The site on this GNAT family acetyltransferase from Bacteroidales posed a mixed chemical problem. Aromatic side chains lay among many acidic ones, across both helices and strands, so a binder had to cover nonpolar surface without leaving the nearby carboxylates short of partners. Every structure and outcome described here was a computer prediction, and none was measured.

Target sequence: MYPIKLQKTGMLTIQKVTVADCELINKMAGEVFPATYKEILSPEQLDYMMDWMYAPENIRKQMEEEGHVYFIAYKEGKPCGYVSVQQQEKDIFHLQKIYVLPHFQGSHCGSFLFKEAIKYIKEIHPEPCLMELNVNRNNKALQFYQHMGMRKLREGDFPIGNGYYMNDYIMGLDI

Starting design, a minibinder of 63 residues: MTRRERMYAVFRIIERLKQEYNRLMRGSDGKEPVSKDSPEAQEILELMEAAFKRFFEIKDERQ

The binder had two helices joined by a loop. Its first helix offered arginines to the target's acids, while its second laid mostly nonpolar side chains against target Y48, W52 and the stretch from F158 to G161. Each step made substitutions in the parent sequence, the best design up to that point, and was judged against it.

## Step 1: F11R

Binder F11, in the first helix, rested against target W52. With F11R in place, predicted binding rose, and the variant became the parent sequence.

The arginine still lay against target W52, but also hydrogen-bonded to its backbone and formed a salt bridge with target E66. Its long stem probably stood in for the ring while its tip added polar bonds. Nearby, binder R4, Y8 and I14 gained contacts with target E57, E65 and W52, respectively, although a few others were lost, including the bridge from binder R12 to target E66.

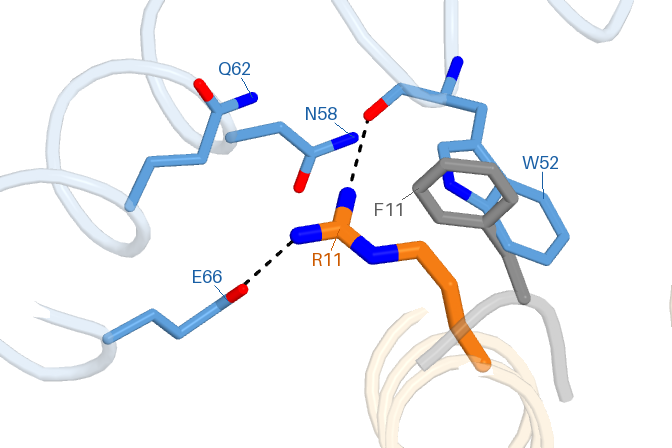
F11R is shown with the old side chain in gray, the new one in orange, and target W52, N58, Q62 and E66 in blue. Here and below, any dashes link polar atoms that lie close in one sampled model; only those that persist from model to model count as bonds in the text.

## Step 2: K18R+M25L

Further along the first helix, binder K18 lay against target F158, and binder M25 grazed target R154. The binder was changed by K18R+M25L, and what followed was an enhancement of predicted binding. Both substitutions were carried forward.

R18 kept the contact with target F158, and L25 only brushed target R154, E155 and G156. The visible gain was at binder Y21, which settled against target G156 and D157 and hydrogen-bonded to the latter's backbone. The benefit may therefore have been indirect, and neither substitution could be credited alone.

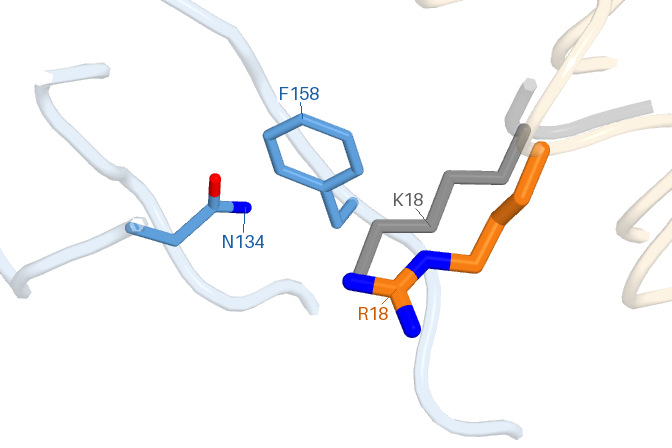
K18R is shown beside target N134 and F158.

## Step 3: L25K+F56Y

Binder L25 sat at the fringe of target R154 to G156, while F56, in the binder's second helix, touched target Y48 and N162. Introducing L25K+F56Y sharply lowered predicted binding, and the parent sequence was kept.

The variant could not be placed reliably on the target, so there were no contacts to interpret. A lysine near target R154 might have been repelled, or the added hydroxyl might have lacked room.

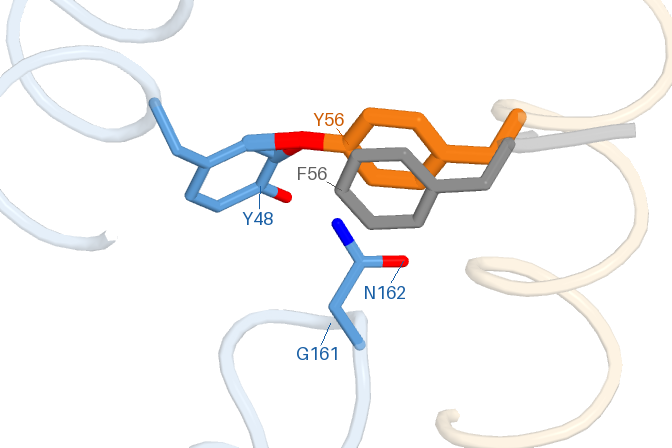
F56Y is shown with target Y48, G161 and N162.

## Step 4: R26E+F56M

Binder R26 formed salt bridges with target E89 and E132 and lay against target I92 and R154. Binder F56 met target Y48 and N162. With R26E+F56M in place, computed binding fell steeply, and the pair was dropped.

No dependable pose emerged. Reversing a charge held between two carboxylates was a likely cause, although losing the ring at position 56 could also have contributed.

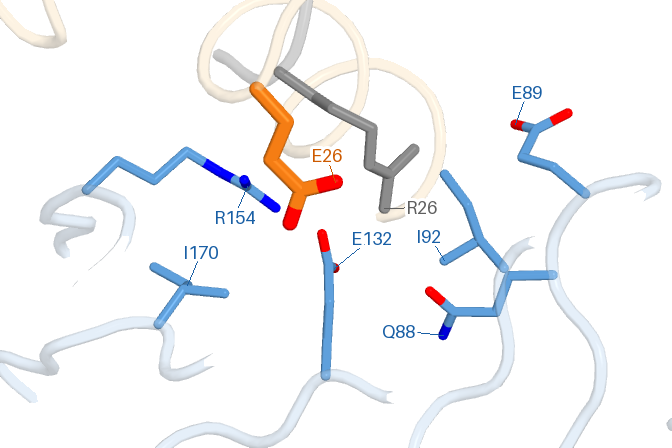
R26E is overlaid on the parent's pose, among target Q88, E89, I92, E132, R154 and I170.

## Step 5: Y8F+E15D

In the first helix, binder Y8 leaned on target K61 and hydrogen-bonded to target E65 and E66, while binder E15 hardly reached target W52. The change to Y8F+E15D had essentially no net effect on predicted binding and was not retained.

F8 gave up the hydrogen bonds but lay against target E57, N58 and K61. D15 sat near the like-charged target E66, which lost its salt bridge to binder R11. Broader ring contact may have offset these losses, or those polar bonds may have been worth little.

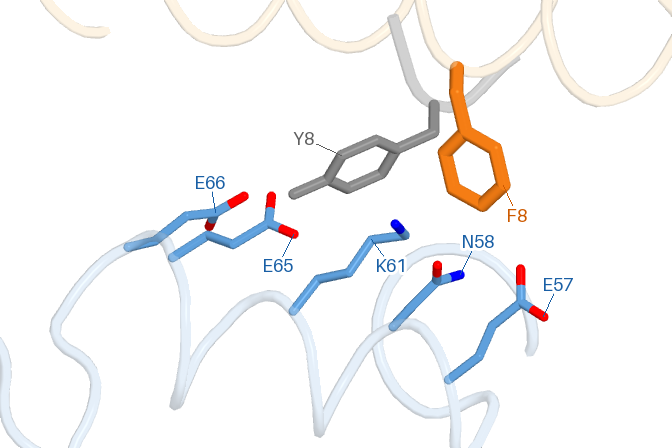
Y8F is shown with target E57, N58, K61, E65 and E66.

## Step 6: R11N+L25V

Binder R11 engaged target W52 and E66, whereas binder L25 made only glancing contact around target R154. Introducing R11N+L25V greatly lowered modelled binding, so the parent sequence stood.

The pose was too uncertain to read. Asparagine, short and neutral, probably could not reproduce the arginine's reach, but valine is also a poorer helix former than leucine, and the two effects could not be separated.

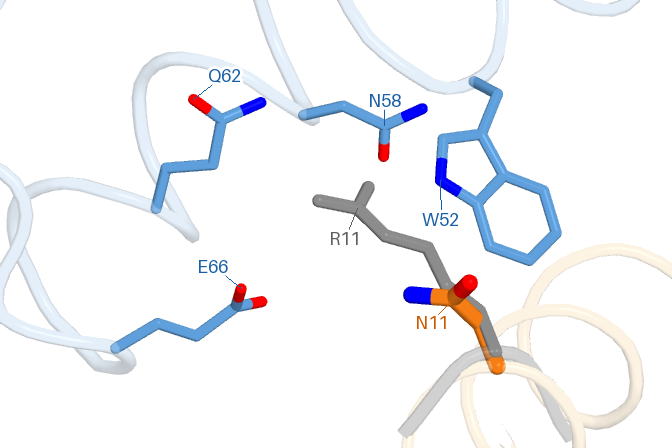
R11N is overlaid on the parent's pose, with target W52, N58, Q62 and E66.

## Step 7: R11K+I14L

Binder R11 and I14 both touched target W52, with the arginine also bonding to its backbone and to target E66. With R11K+I14L in place, predicted binding fell a long way, and neither was kept.

Both new side chains still met target W52, but the lysine made neither polar bond. In the second helix, binder E49 and F56 lost touch with target Y165 and N162, respectively. This suggested that position 11 needed the guanidinium group as well as a positive charge, though I14L may have shared the blame.

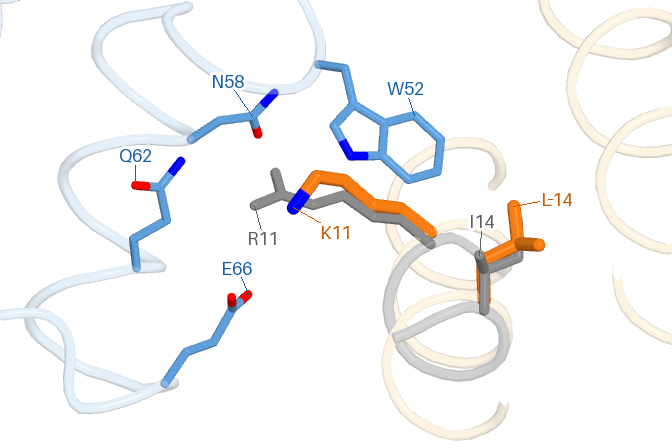
R11K and I14L are shown with target W52, N58, Q62 and E66.

## Step 8: R18I+F56N

Binder R18 lay along target F158, and binder F56 against target Y48 and N162. The binder was changed by R18I+F56N, and a severe impairment of predicted binding followed. The variant was discarded.

It adopted a different pose, with I18 on target Y164 and N56 lacking any consistent partner. Removing two contacts with target aromatics at once plausibly undermined the original arrangement.

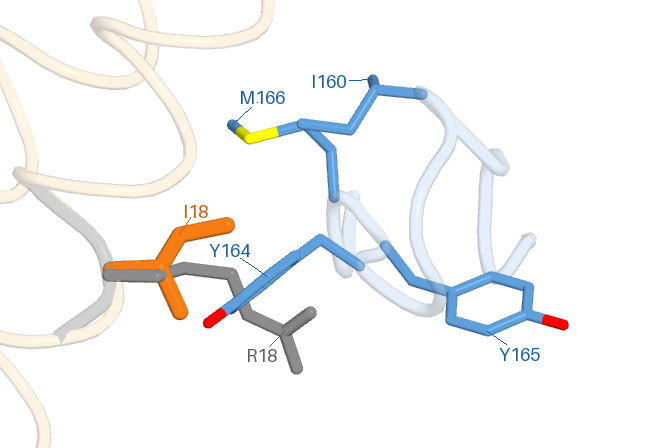
R18I is shown near target I160, Y164, Y165 and M166, with the parent binder overlaid on the variant's pose.

## Step 9: R12V+K36R

Binder R12 paired with target E65 and touched target E66. In the binder's loop, K36 lay along target E155 to D157, bridging to the aspartate. Introducing R12V+K36R markedly lowered computed binding, and the parent sequence was unchanged.

The pose shifted, and V12 found no lasting contact. R36 bridged to both target E155 and D157, though, like the lysine, it lay near the positive target R137. The extra salt bridge apparently could not make up for the lost arginine and the altered seating.

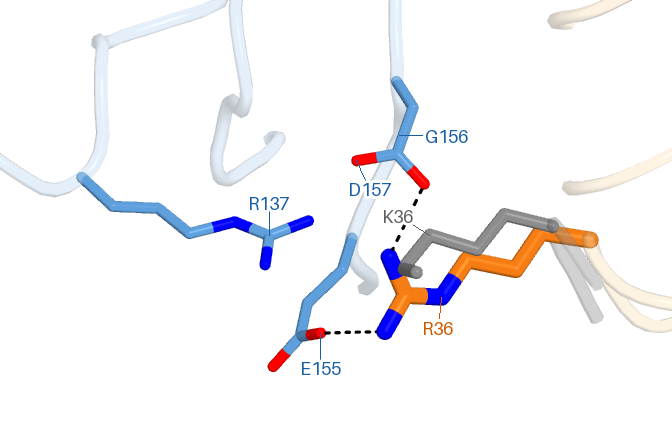
K36R is shown with target R137, E155, G156 and D157.

## Step 10: N22L+L45V

Binder N22, in the first helix, touched target F158, and binder L45, in the second, touched target P159 and Y165. With N22L+L45V in place, predicted binding rose, and both entered the parent sequence.

L22 reached target I170 as well as F158, while V45 kept its predecessor's partners. Binder Q19 and R26 gained hydrogen bonds to target Q88, as did binder S28 to target E89. A leucine between two nonpolar residues was the more obvious explanation, but it was not tested alone.

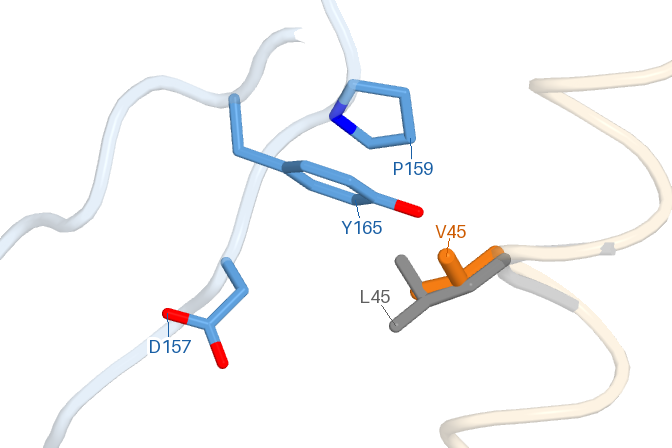
L45V is shown with target D157, P159 and Y165.

## Step 11: R4K+F55Y

Near the binder's two ends, R4 bridged to target D51 and E57, and F55 rested on target W52. Changing these by R4K+F55Y brought no appreciable net effect on predicted binding, so the parent sequence stayed.

K4 kept only the bridge to target E57, while Y55 touched target Y48 as well as W52. A small loss and a small gain may have cancelled, or both positions may have tolerated conservative changes.

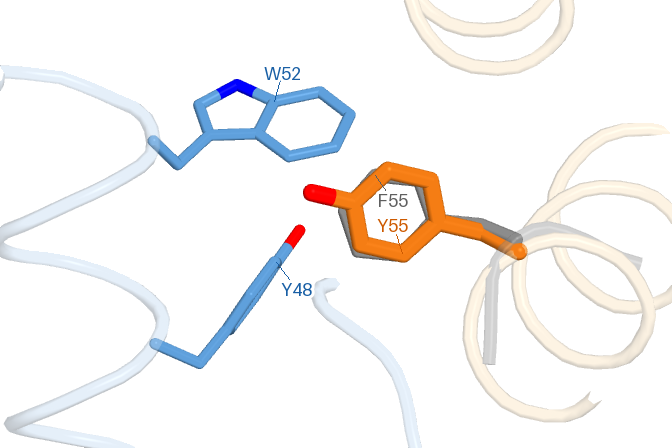
F55Y is shown with target Y48 and W52.

## Step 12: E49R

Binder E49, in the second helix, lay against target P159 and hydrogen-bonded to target Y165. Introducing E49R drastically lowered predicted binding, and it was rejected.

The binder took up another pose, in which R49 paired with target D168. Here a single substitution was responsible. Arginine could not accept a hydrogen bond as glutamate could, and was probably too bulky for the original position, however acidic the site was overall.

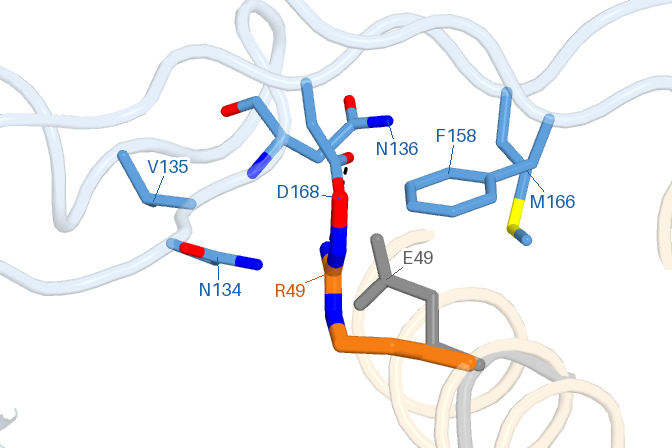
E49R is shown near target N134, F158, M166 and D168, with the parent binder overlaid on the variant's pose.

## Step 13: L22A+V45K

Binder L22 covered target F158 and I170, and binder V45 met target P159 and Y165. With L22A+V45K in place, modelled binding fell heavily, and the pair was set aside.

The binder docked differently, with A22 making no stable contact and K45 meeting target E39 and I40. Shrinking one nonpolar side chain and charging the other probably loosened the grip around target F158 and P159.

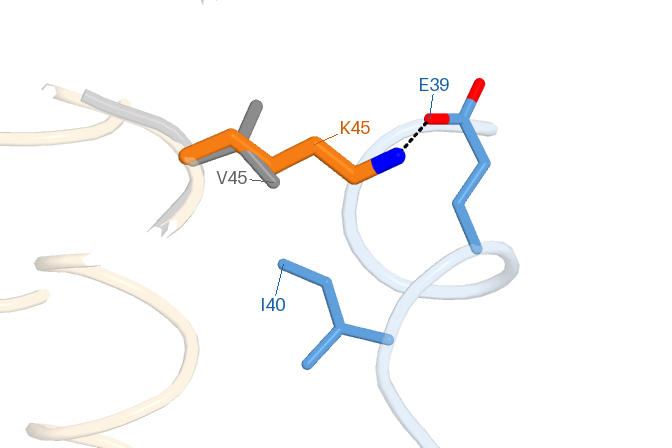
V45K is shown near target E39 and I40, with the parent binder overlaid on the variant's pose.

## Step 14: R12A+L25N

Binder R12 now bridged to both target E65 and E66, while binder L25 skimmed target R154 to G156 and I170. The binder was changed by R12A+L25N, and the predicted result was a large impairment of binding. Neither was adopted.

A12 had no persistent partner. N25 hydrogen-bonded to target R154, but binder Y21 lost its packing against target D157. As in step 9, removing R12 seemed to cost more than a new polar contact returned, although N25 may itself have been harmful.

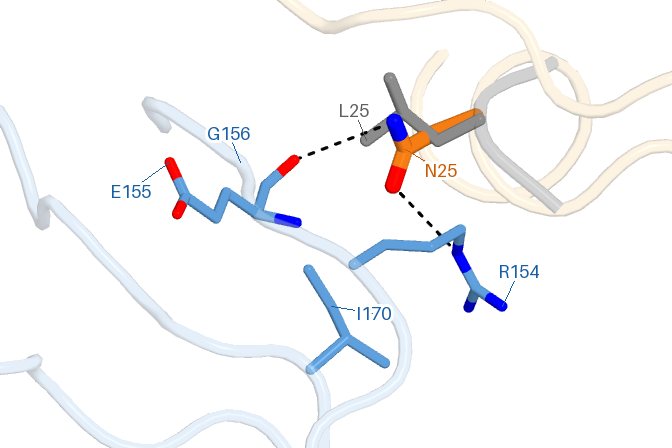
L25N is shown with target R154, E155, G156 and I170.

## Step 15: R12F+Y21L

Binder R12 held target E65 and E66, and binder Y21 lay across target G156 to F158, bonding to the backbone of D157. Introducing R12F+Y21L strongly lowered expected binding, and the parent sequence remained.

No trustworthy pose was obtained. Neither replacement could make its predecessor's polar bonds, so either or both could have caused the loss.

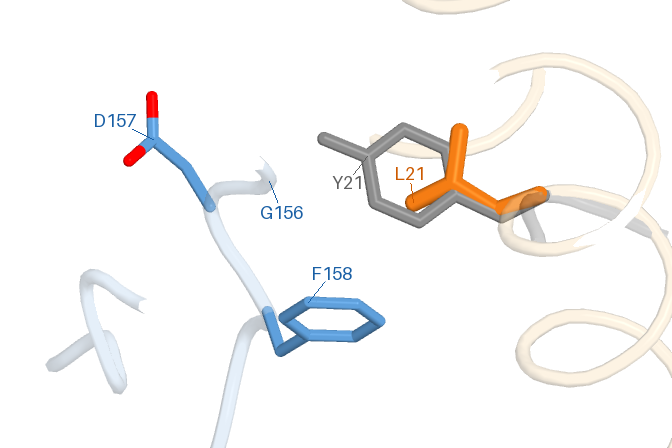
Y21L is overlaid on the parent's pose, with target G156, D157 and F158.

## Step 16: L25V+V45D

Binder L25 lightly touched target R154 to G156 and I170, and binder V45 sat on target P159 and Y165. With L25V+V45D in place, predicted binding fell far below the parent's, and the variant was dropped.

Its placement was unresolved. Aspartate would have put a charge on nonpolar surface near target D157, which seemed unfavorable, though L25V had also been part of the loss in step 6.

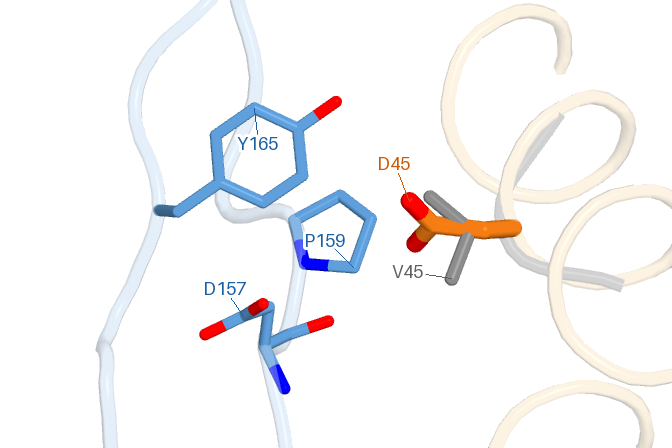
V45D is overlaid on the parent's pose, with target D157, P159 and Y165.

## The resulting design

The best design came from step 10 and carried F11R+K18R+N22L+M25L+L45V. It was predicted to bind far better than the starting design, with a confidently modelled interface.

Final sequence: MTRRERMYAVRRIIERLRQEYLRLLRGSDGKEPVSKDSPEAQEIVELMEAAFKRFFEIKDERQ

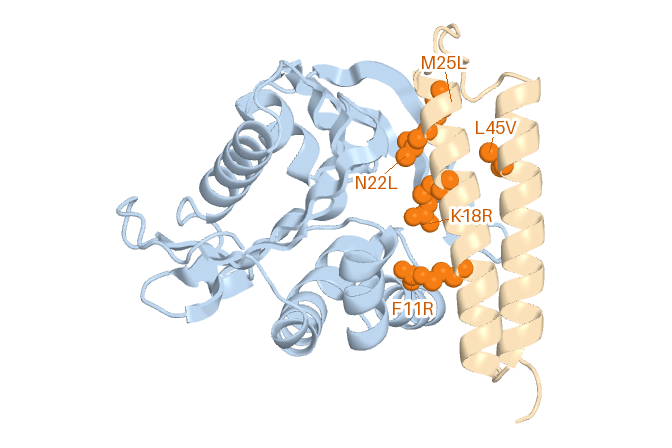
The whole final complex is shown with the target in pale blue, the binder in pale orange, and side chains that differ from the start as orange spheres.

## What this target wanted from a binder

On the target's helical side, the predictions favored arginine at binder positions 11 and 12. R11 lay against target W52 and bonded to its backbone, while R12 paired with target E65 and E66. The salt bridge from R11 looked dispensable, being absent from the final model. Binder I14, F52 and F55 also surrounded target W52, and binder F56 met target Y48.

On the strand side, they favored enclosing target F158 and P159 with binder R18, an aromatic Y21, and nonpolar L22 and V45. Polar support came from binder R26 against target E89 and E132, and from binder E49 against target Y165.

Conservative changes at binder positions 4, 8, 15 and 55 were tolerated. The predictions disfavored arginine at 49 and every variant that put a charge at 45 or replaced R11, R12, R18, Y21, L22, L25, R26 or F56. Apart from E49R, those warnings rested on paired substitutions, and the light contacts of L25 did not explain its apparent sensitivity. New salt bridges were not favored when they came at the price of moving the binder from its pose.